The target is a metal-dependent transcriptional regulator from Natrialbaceae, possibly a single domain of it.

Target sequence: MTDASQYLLVCYLAAEDGAESVSPGYVADELDRSPAVATETLQRLAEEGYLTYEPYDGATLTASGRETAAELYESYAVLATFFRDILELEDPEREAMALAGSVSTLVTERVADTLLETEDADSVDVPARQSTTENR

Starting binder: SPSEESRARFRRDLEEIVEEMIEELYDKAREKFREHGLSPEEQAELIAEVRHKADQLREPFRRVVRRRLARQ

Modelled complex:
């Protein structure tokens, strides 16, 4: 569930960076899991059709896995932006990865629509971002 | 004033969304209990993890409200 979403996201992000596949060791390091757990999880996801997995070639997303991971990525990106820009967390990507798949698309869409798009609603009095404004 | 009203609205929206995220984390934990038949010890560990994450969301929210969103 939550772990599955994180694994799919790691594969997706690596593919965007040009990787053809990811190893269990890479995933274990990215998610702070044991190599044994990472291998077991990748094998299960392969059995479920989200990726192909070969012990020496690693994991590669299937079309179905890529479609699912792309949806997870949209939520992840919104959460990471929210954690970075609004909550100012030290490691916003790590925190967004930790919540991937647990926070619904309904909530992440509200974050994007309400909190990240407030620039239009607050243009008149954006604190400290406006230069010397009419705060006087 | 418009800026004070805009900040108050943003603060309410932020609070509502953070609390809904936290509620969804607890809902996911309860769903996992039902799906996997977790032992009492496993349930306690999962709830402690959710509580920790909830605190991590609320702490930055309180800091941001104090520093950037609250009226000076």
């Amino acid at each position: 569930m939550t772990d599955a979403s994180q694994y799919l996201l790691v594969c997706y992000l690596a593919a965007e960076d040009g990787a053809e596949s990811v190893s269990p060791g890479y995933v274990a390091d990215e998610l702070d899991r044991s190599p044994a757990v990472a291998t077991e999880t990748l094998q299960r996801l392969a059995e479920e059709g989200y990726l192909t997995y070969e012990p020496y070639d690693g994991a590669t997303l299937t079309a179905s896995g890529r479609e699912t991971a792309a949806e997870l990525y949209e939520s992840y990106a919104v959460l990471a932006t929210f954690f970075r820009d609004i909550l100012e967390l030290e490691d916003p990507e790590r925190e967004a990865m930790a919540l991937a798949g647990s926070v619904s698309t309904l909530v992440t869409e509200r974050v994007a629509d309400t909190l990240l798009e407030t620039e239009d609603a607050d243009s008149v009095d954006v604190p400290a971002r406006q230069s010397t404004t009419e705060n006087r | 004033s418009p800026s004070e009203e805009s900040r108050a609205r943003f603060r309410r929206d932020l609070e509502e969304i953070v609390e809904e995220m936290i509620e969804e984390l607890y809902d996911k934990a309860r769903e996992k209990f039902r799906e996997h038949g977790l032992s009492p010890e496993e349930q306690a560990e999962l709830i402690a993890e959710v509580r920790h994450k909830a605190d991590q969301l609320r702490e930055p929210f309180r800091r941001v409200v104090r520093r950037r969103l609250a009226r000076q």

Every structure and binding outcome described here comes from computation, not from experiment.

The interaction made by the M21I/E24D variant is predicted to gain strength over the starting design. Both substitutions lie in the binder's first helix. M21 packs against the target's L79, F82, V103 and V107, whereas the branched I21 keeps only F82 and V103. The shorter D24 preserves the hydrogen bonds to target S104 and its backbone, and now rests against V103. Less flexible side chains may cost less to order, though neither can be credited alone. This candidate becomes the current lead.

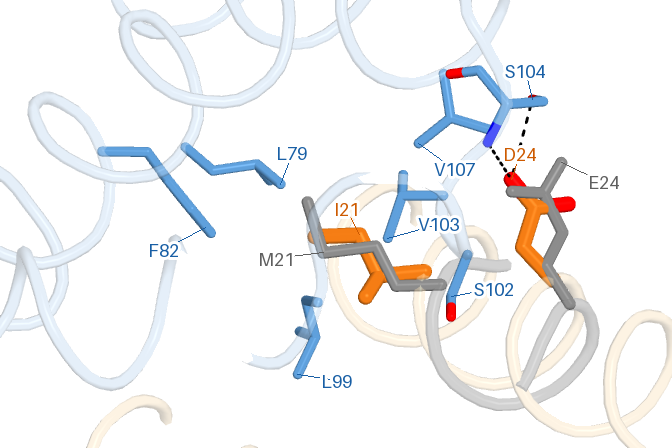
M21I and E24D near target F82, V103 and S104, with old side chains in gray, new ones in orange and target residues in blue. Dashes in these pictures mark polar contacts in a single prediction; the text goes by what most predictions agree on, which may be fewer bonds.

After L57G and F61W, both in the second helix, the modelled interface is far less stable, and no reliable bound arrangement emerges. In the lead, L57 lies against target F83 and F61 only grazes L87. Glycine removes a hydrophobic side chain and loosens a helix, while tryptophan demands more room; either could be responsible.

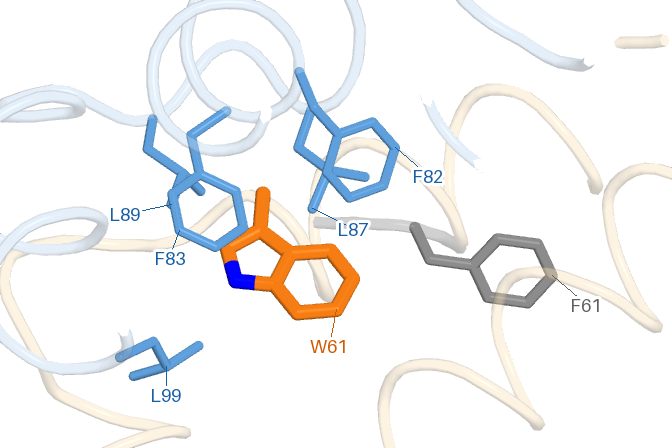
F61W, laid onto the earlier design's pose, near target F83, L87 and L89.

The D13M/I21R variant is predicted to associate far less readily than the current lead, and its placement on the target is uncertain. In the first helix, D13 had rested on target T114, and I21 on F82 and V103. Forcing a charged arginine against those nonpolar side chains is the likelier problem, although M13 may contribute.

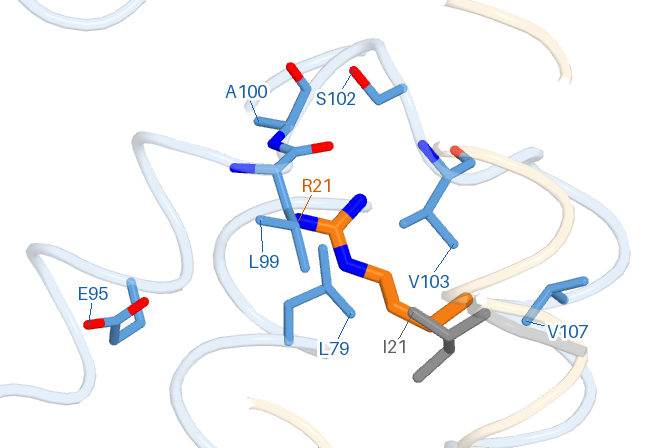
I21R, laid onto the earlier design's pose, near target L79, L99 and V103.

With I17L and V64W, one in each helix, the computed interaction loses much of its strength and has no dependable geometry. I17 had nestled among the target's R110, V111, T114 and L115, and V64 against L87. Both replacements are hydrophobic, so shape is the probable issue: leucine branches differently, and tryptophan is far bulkier than valine.

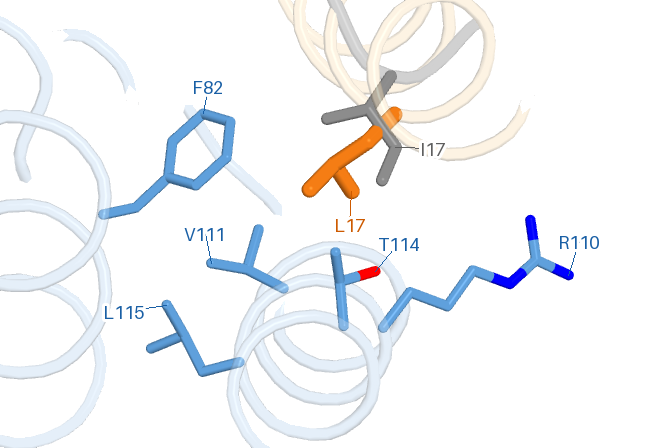
I17L among target F82, R110, V111, T114 and L115.

The interface after P60A is predicted to be far more stable. P60, within the second helix, packs against target L89; A60 only brushes L87 and L89, and the binder's L14 loses contact with target L115. The contacts do not explain the gain. Proline cannot donate a backbone hydrogen bond, so alanine plausibly allows a more regular helix. P60A joins the current lead.

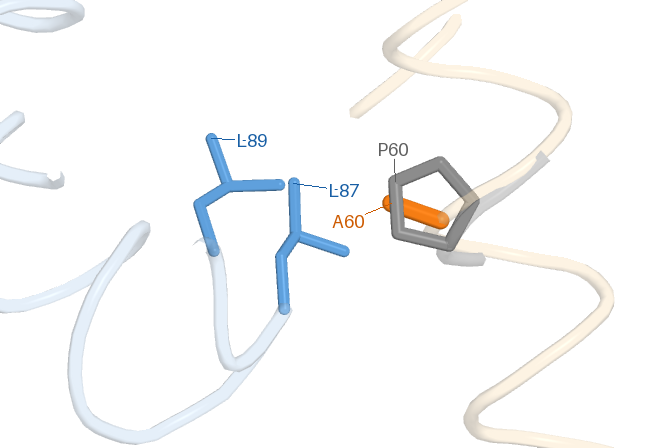
P60A beside target L87 and L89.

The I17F/K53P variant is expected to associate far less readily than the current lead. F17 retains the target's R110, V111 and T114 but exchanges F82 for L115. In the second helix, K53 had formed a salt bridge with target E95 and leaned on L99; proline gives up the bridge, scarcely reaches L99 and may distort the helix. A new hydrogen bond from binder R63 to the backbone of target E88 evidently does not compensate.

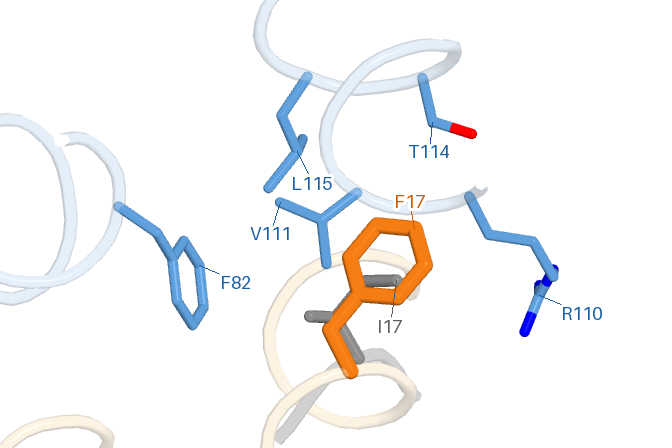
I17F among target F82, R110, V111, T114 and L115.

The interaction made by the E20P/L57G variant is predicted to be far weaker, with no trustworthy binding mode. E20 had paired with target R110 and packed on V107, while L57 covered F83. The substitutions remove those side chains and put a poor helix former in each helix, so both fold and interface may suffer.

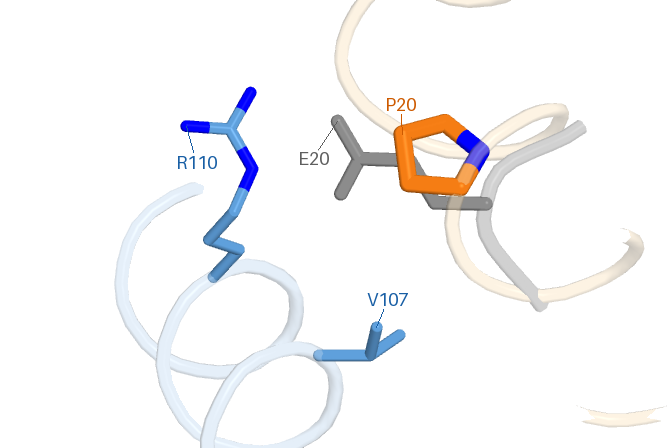
E20P, laid onto the earlier design's pose, near target V107 and R110.

After I21V and K53T, the modelled interface is far less stable and cannot be placed with confidence. In the current lead, I21 meets the target's F82 and V111, and K53 reaches E95 and L99. Valine may underfill its hydrophobic site, and threonine is short and has no charge to offer E95.

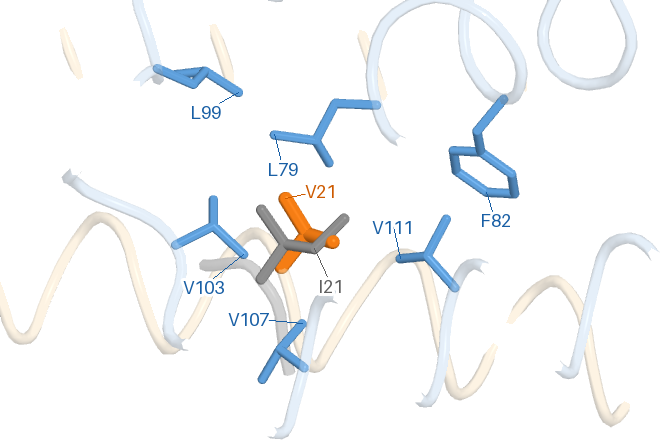
I21V near target F82, V103 and V111.

The S6G/D24E variant, altered twice in the first helix, is predicted to associate less readily than the current lead. G6 loses the hydrogen bond that S6 makes to target D125. E24 keeps the bonds to target S104 but shifts its packing from V103 and V107 to S104 and V107. The result is consistent with a preference for aspartate at 24, but the glycine could equally account for it.

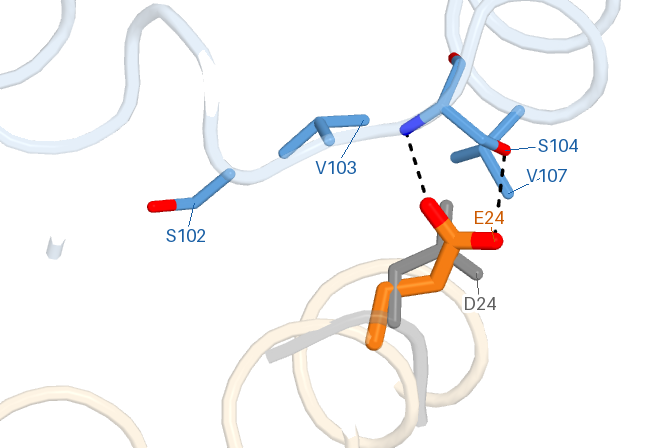
D24E near target V103, S104 and V107.

With V50Y and A60F in the second helix, the computed interaction keeps about the strength of the current lead. V50 had no lasting target contact, whereas Y50 reaches target M1, and F60 extends onto L89 and E95. Elsewhere, binder F10 gains contact with target I86, and binder E49 and R68 hydrogen-bond to the backbone at M1 and I86, respectively. The added contacts bring no net benefit, and neither substitution is kept.

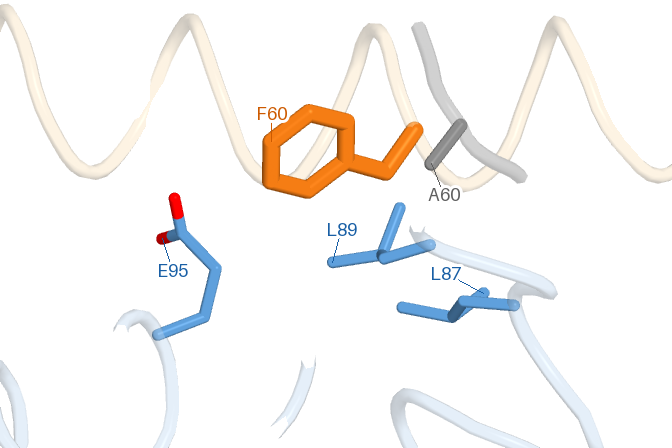
A60F near target L87, L89 and E95.

The interface after V18M and L25N, both in the first helix, is predicted to be far less stable. V18 packs against target L87, which M18 hardly reaches, although binder F61 now settles there. N25 stays on target L99 but loses L25's contact with S102. A polar amide is probably a poor partner for L99, though the two effects cannot be separated.

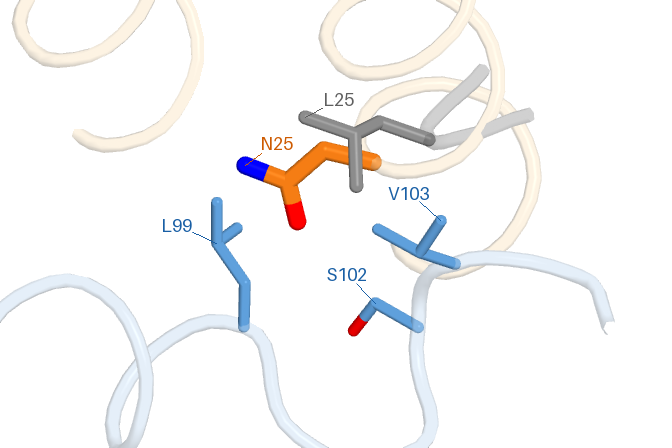
L25N near target L99, S102 and V103.

The V50Y variant is expected to associate far less readily than the current lead. Neither valine nor tyrosine holds a target contact here, so the contacts offer no explanation. Since the same substitution was tolerated alongside A60F, the phenylalanine may have offset its cost.

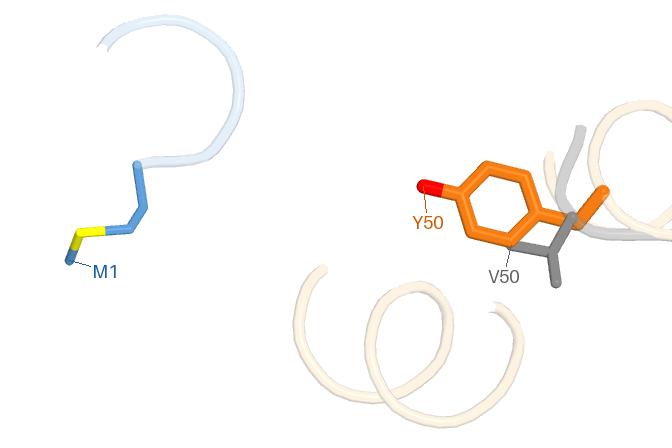
V50Y with target M1.

The interaction made by the L25R variant is predicted to lose much of the lead's strength. R25 still touches target L99 but leaves S102, and binder K53 also loses its hold on L99. This substitution stands alone and, like the asparagine before it, suggests that the surface around L99 needs a nonpolar partner.

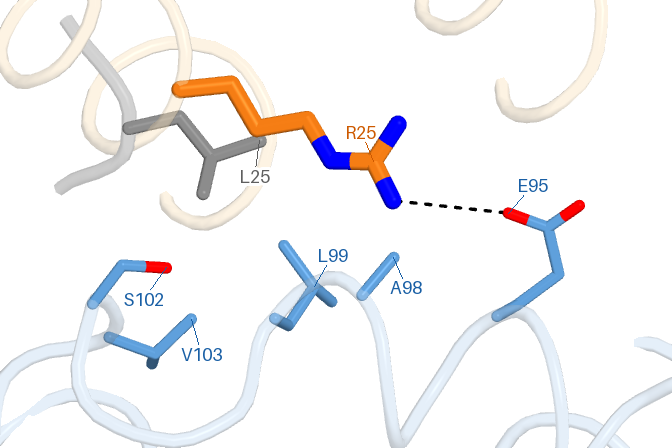
L25R near target A98, L99 and S102.

After K28H, further along the first helix, the modelled interface is about as stable as before. Histidine rests against target S102 just as lysine does, suggesting that this contact does not need a full positive charge. The lead retains K28.

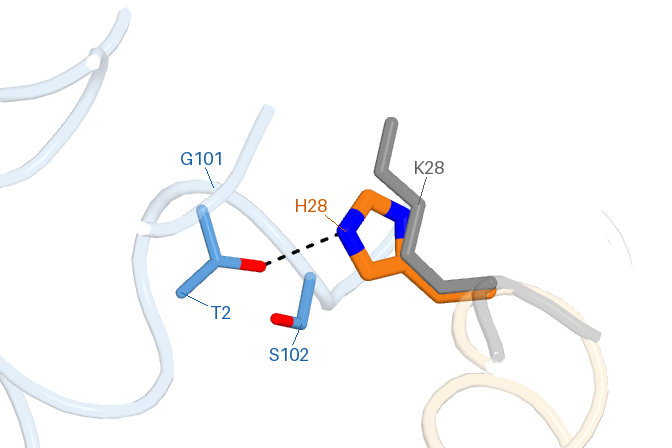
K28H near target T2, G101 and S102.

The K53H/F61R variant is predicted to associate more readily than the current lead. H53 replaces the salt bridge to target E95 with a hydrogen bond and packs against both E95 and L99, a dual role that suits a polar ring. R61, like F61, only skims target L87, and binder L14 loses contact with target I86. The visible changes point to histidine, but arginine may also help at a position little engaged with the target. Both pass into the current lead.

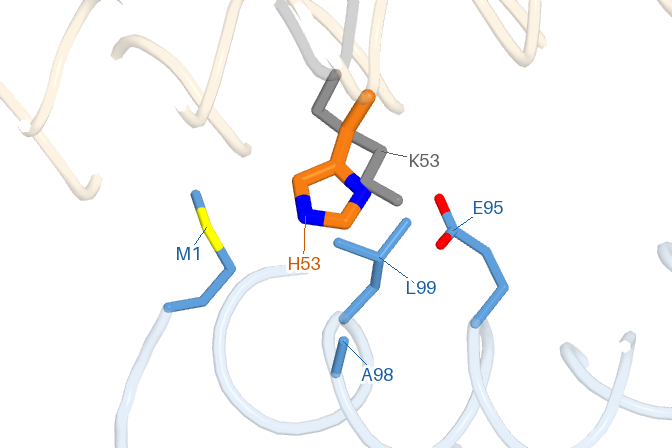
K53H near target E95, A98 and L99.

With E20I and L57Y, the computed interaction loses strength against the current lead. I20 keeps its packing on target V107 and R110 but cannot form the salt bridge. Y57 spreads beyond target F83 to L87, L89, E95 and L99, and hydrogen-bonds to E95. Other packing rearranges: binder I17 and V18 gain contacts and I21 trades target V103 for V111, while F10 loses target L115 and H53 no longer packs on E95. The lost charge pair, or crowding by tyrosine, may outweigh the broader coverage.

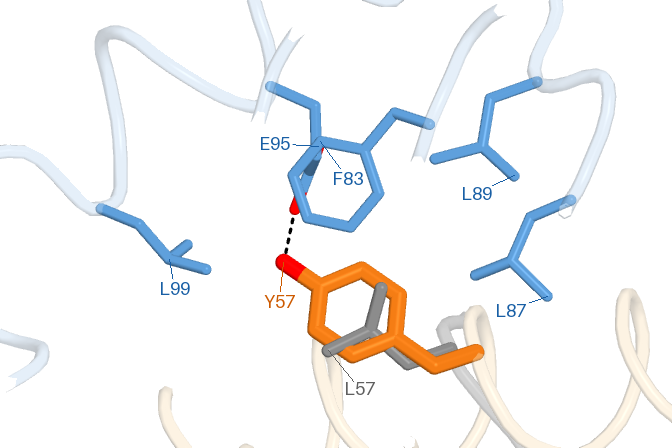
L57Y among target F83, L87, L89, E95 and L99.

The interface after R71M is predicted to be about as stable as before. This position lies in the binder's C-terminal loop, where neither side chain engages the target steadily. The lead is unchanged.

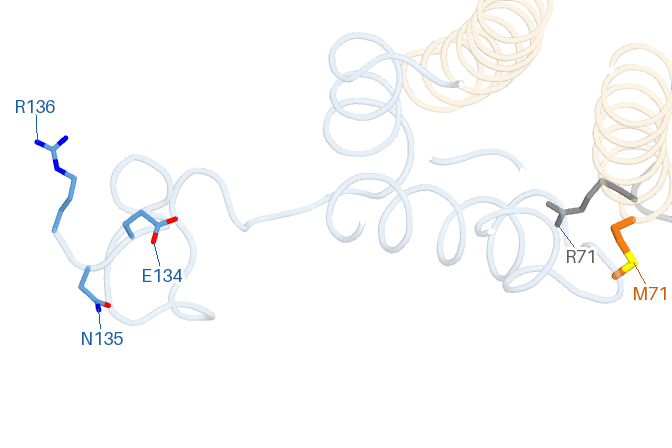
R71M with target E134, N135 and R136.

The S3T variant is expected to associate about as readily as the current lead. At the start of the first helix, neither serine nor threonine maintains a target contact, so the extra methyl group has little to act on. S3 stays.

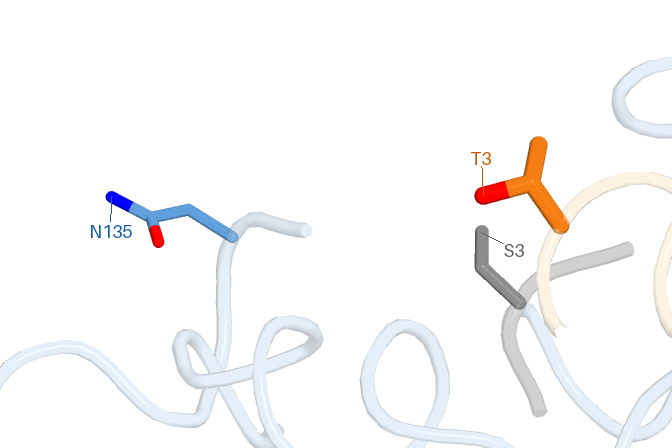
S3T with target N135.

The best design carries M21I, E24D, K53H, P60A and F61R. Its interface is modelled with confidence, and it is predicted to bind far better than the starting design.

Final binder: SPSEESRARFRRDLEEIVEEIIEDLYDKAREKFREHGLSPEEQAELIAEVRHHADQLREARRRVVRRRLARQ

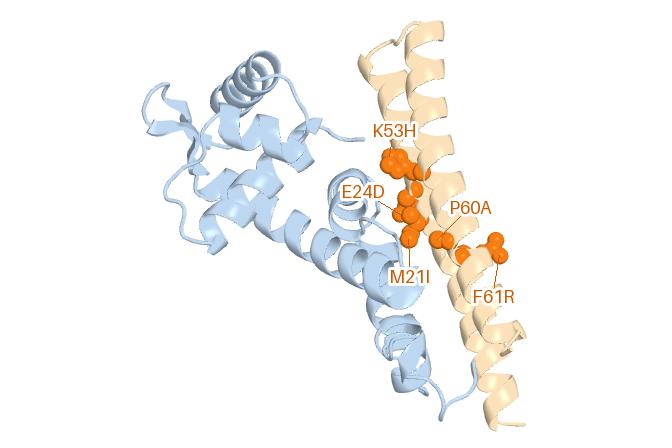
The final complex, with the target in pale blue, the binder in pale orange and side chains that differ from the start as orange spheres.

The predictions favor a binder that covers this target's hydrophobic surface with well-fitted nonpolar side chains. From the first helix, F10 meets target I86 and L115, L14 and I21 meet F82, I17 sits by V111 and L115, and L25 covers L99. From the second, L57 meets F83, while A60 and V64 lie against L87. Around this core, the favored design places acidic E16 and E20 by target R110, D24 as a hydrogen-bond acceptor for S104, H53 between E95 and L99, R63 by the backbone of L87, and basic R67 opposite E88. Positions 3, 28 and 71 tolerate the substitutions tried.

The clearest predicted gain comes from replacing proline with alanine at 60, and the clearest things to avoid are arginine at 25 and tyrosine at 50 on its own. Paired substitutions also argue, less directly, against putting glycine or proline into the helices, placing a charge at 21, reshaping I17 or removing the acid at 20. Larger aromatic side chains can add contacts without improving predicted binding: fit and intact helices appear to matter more.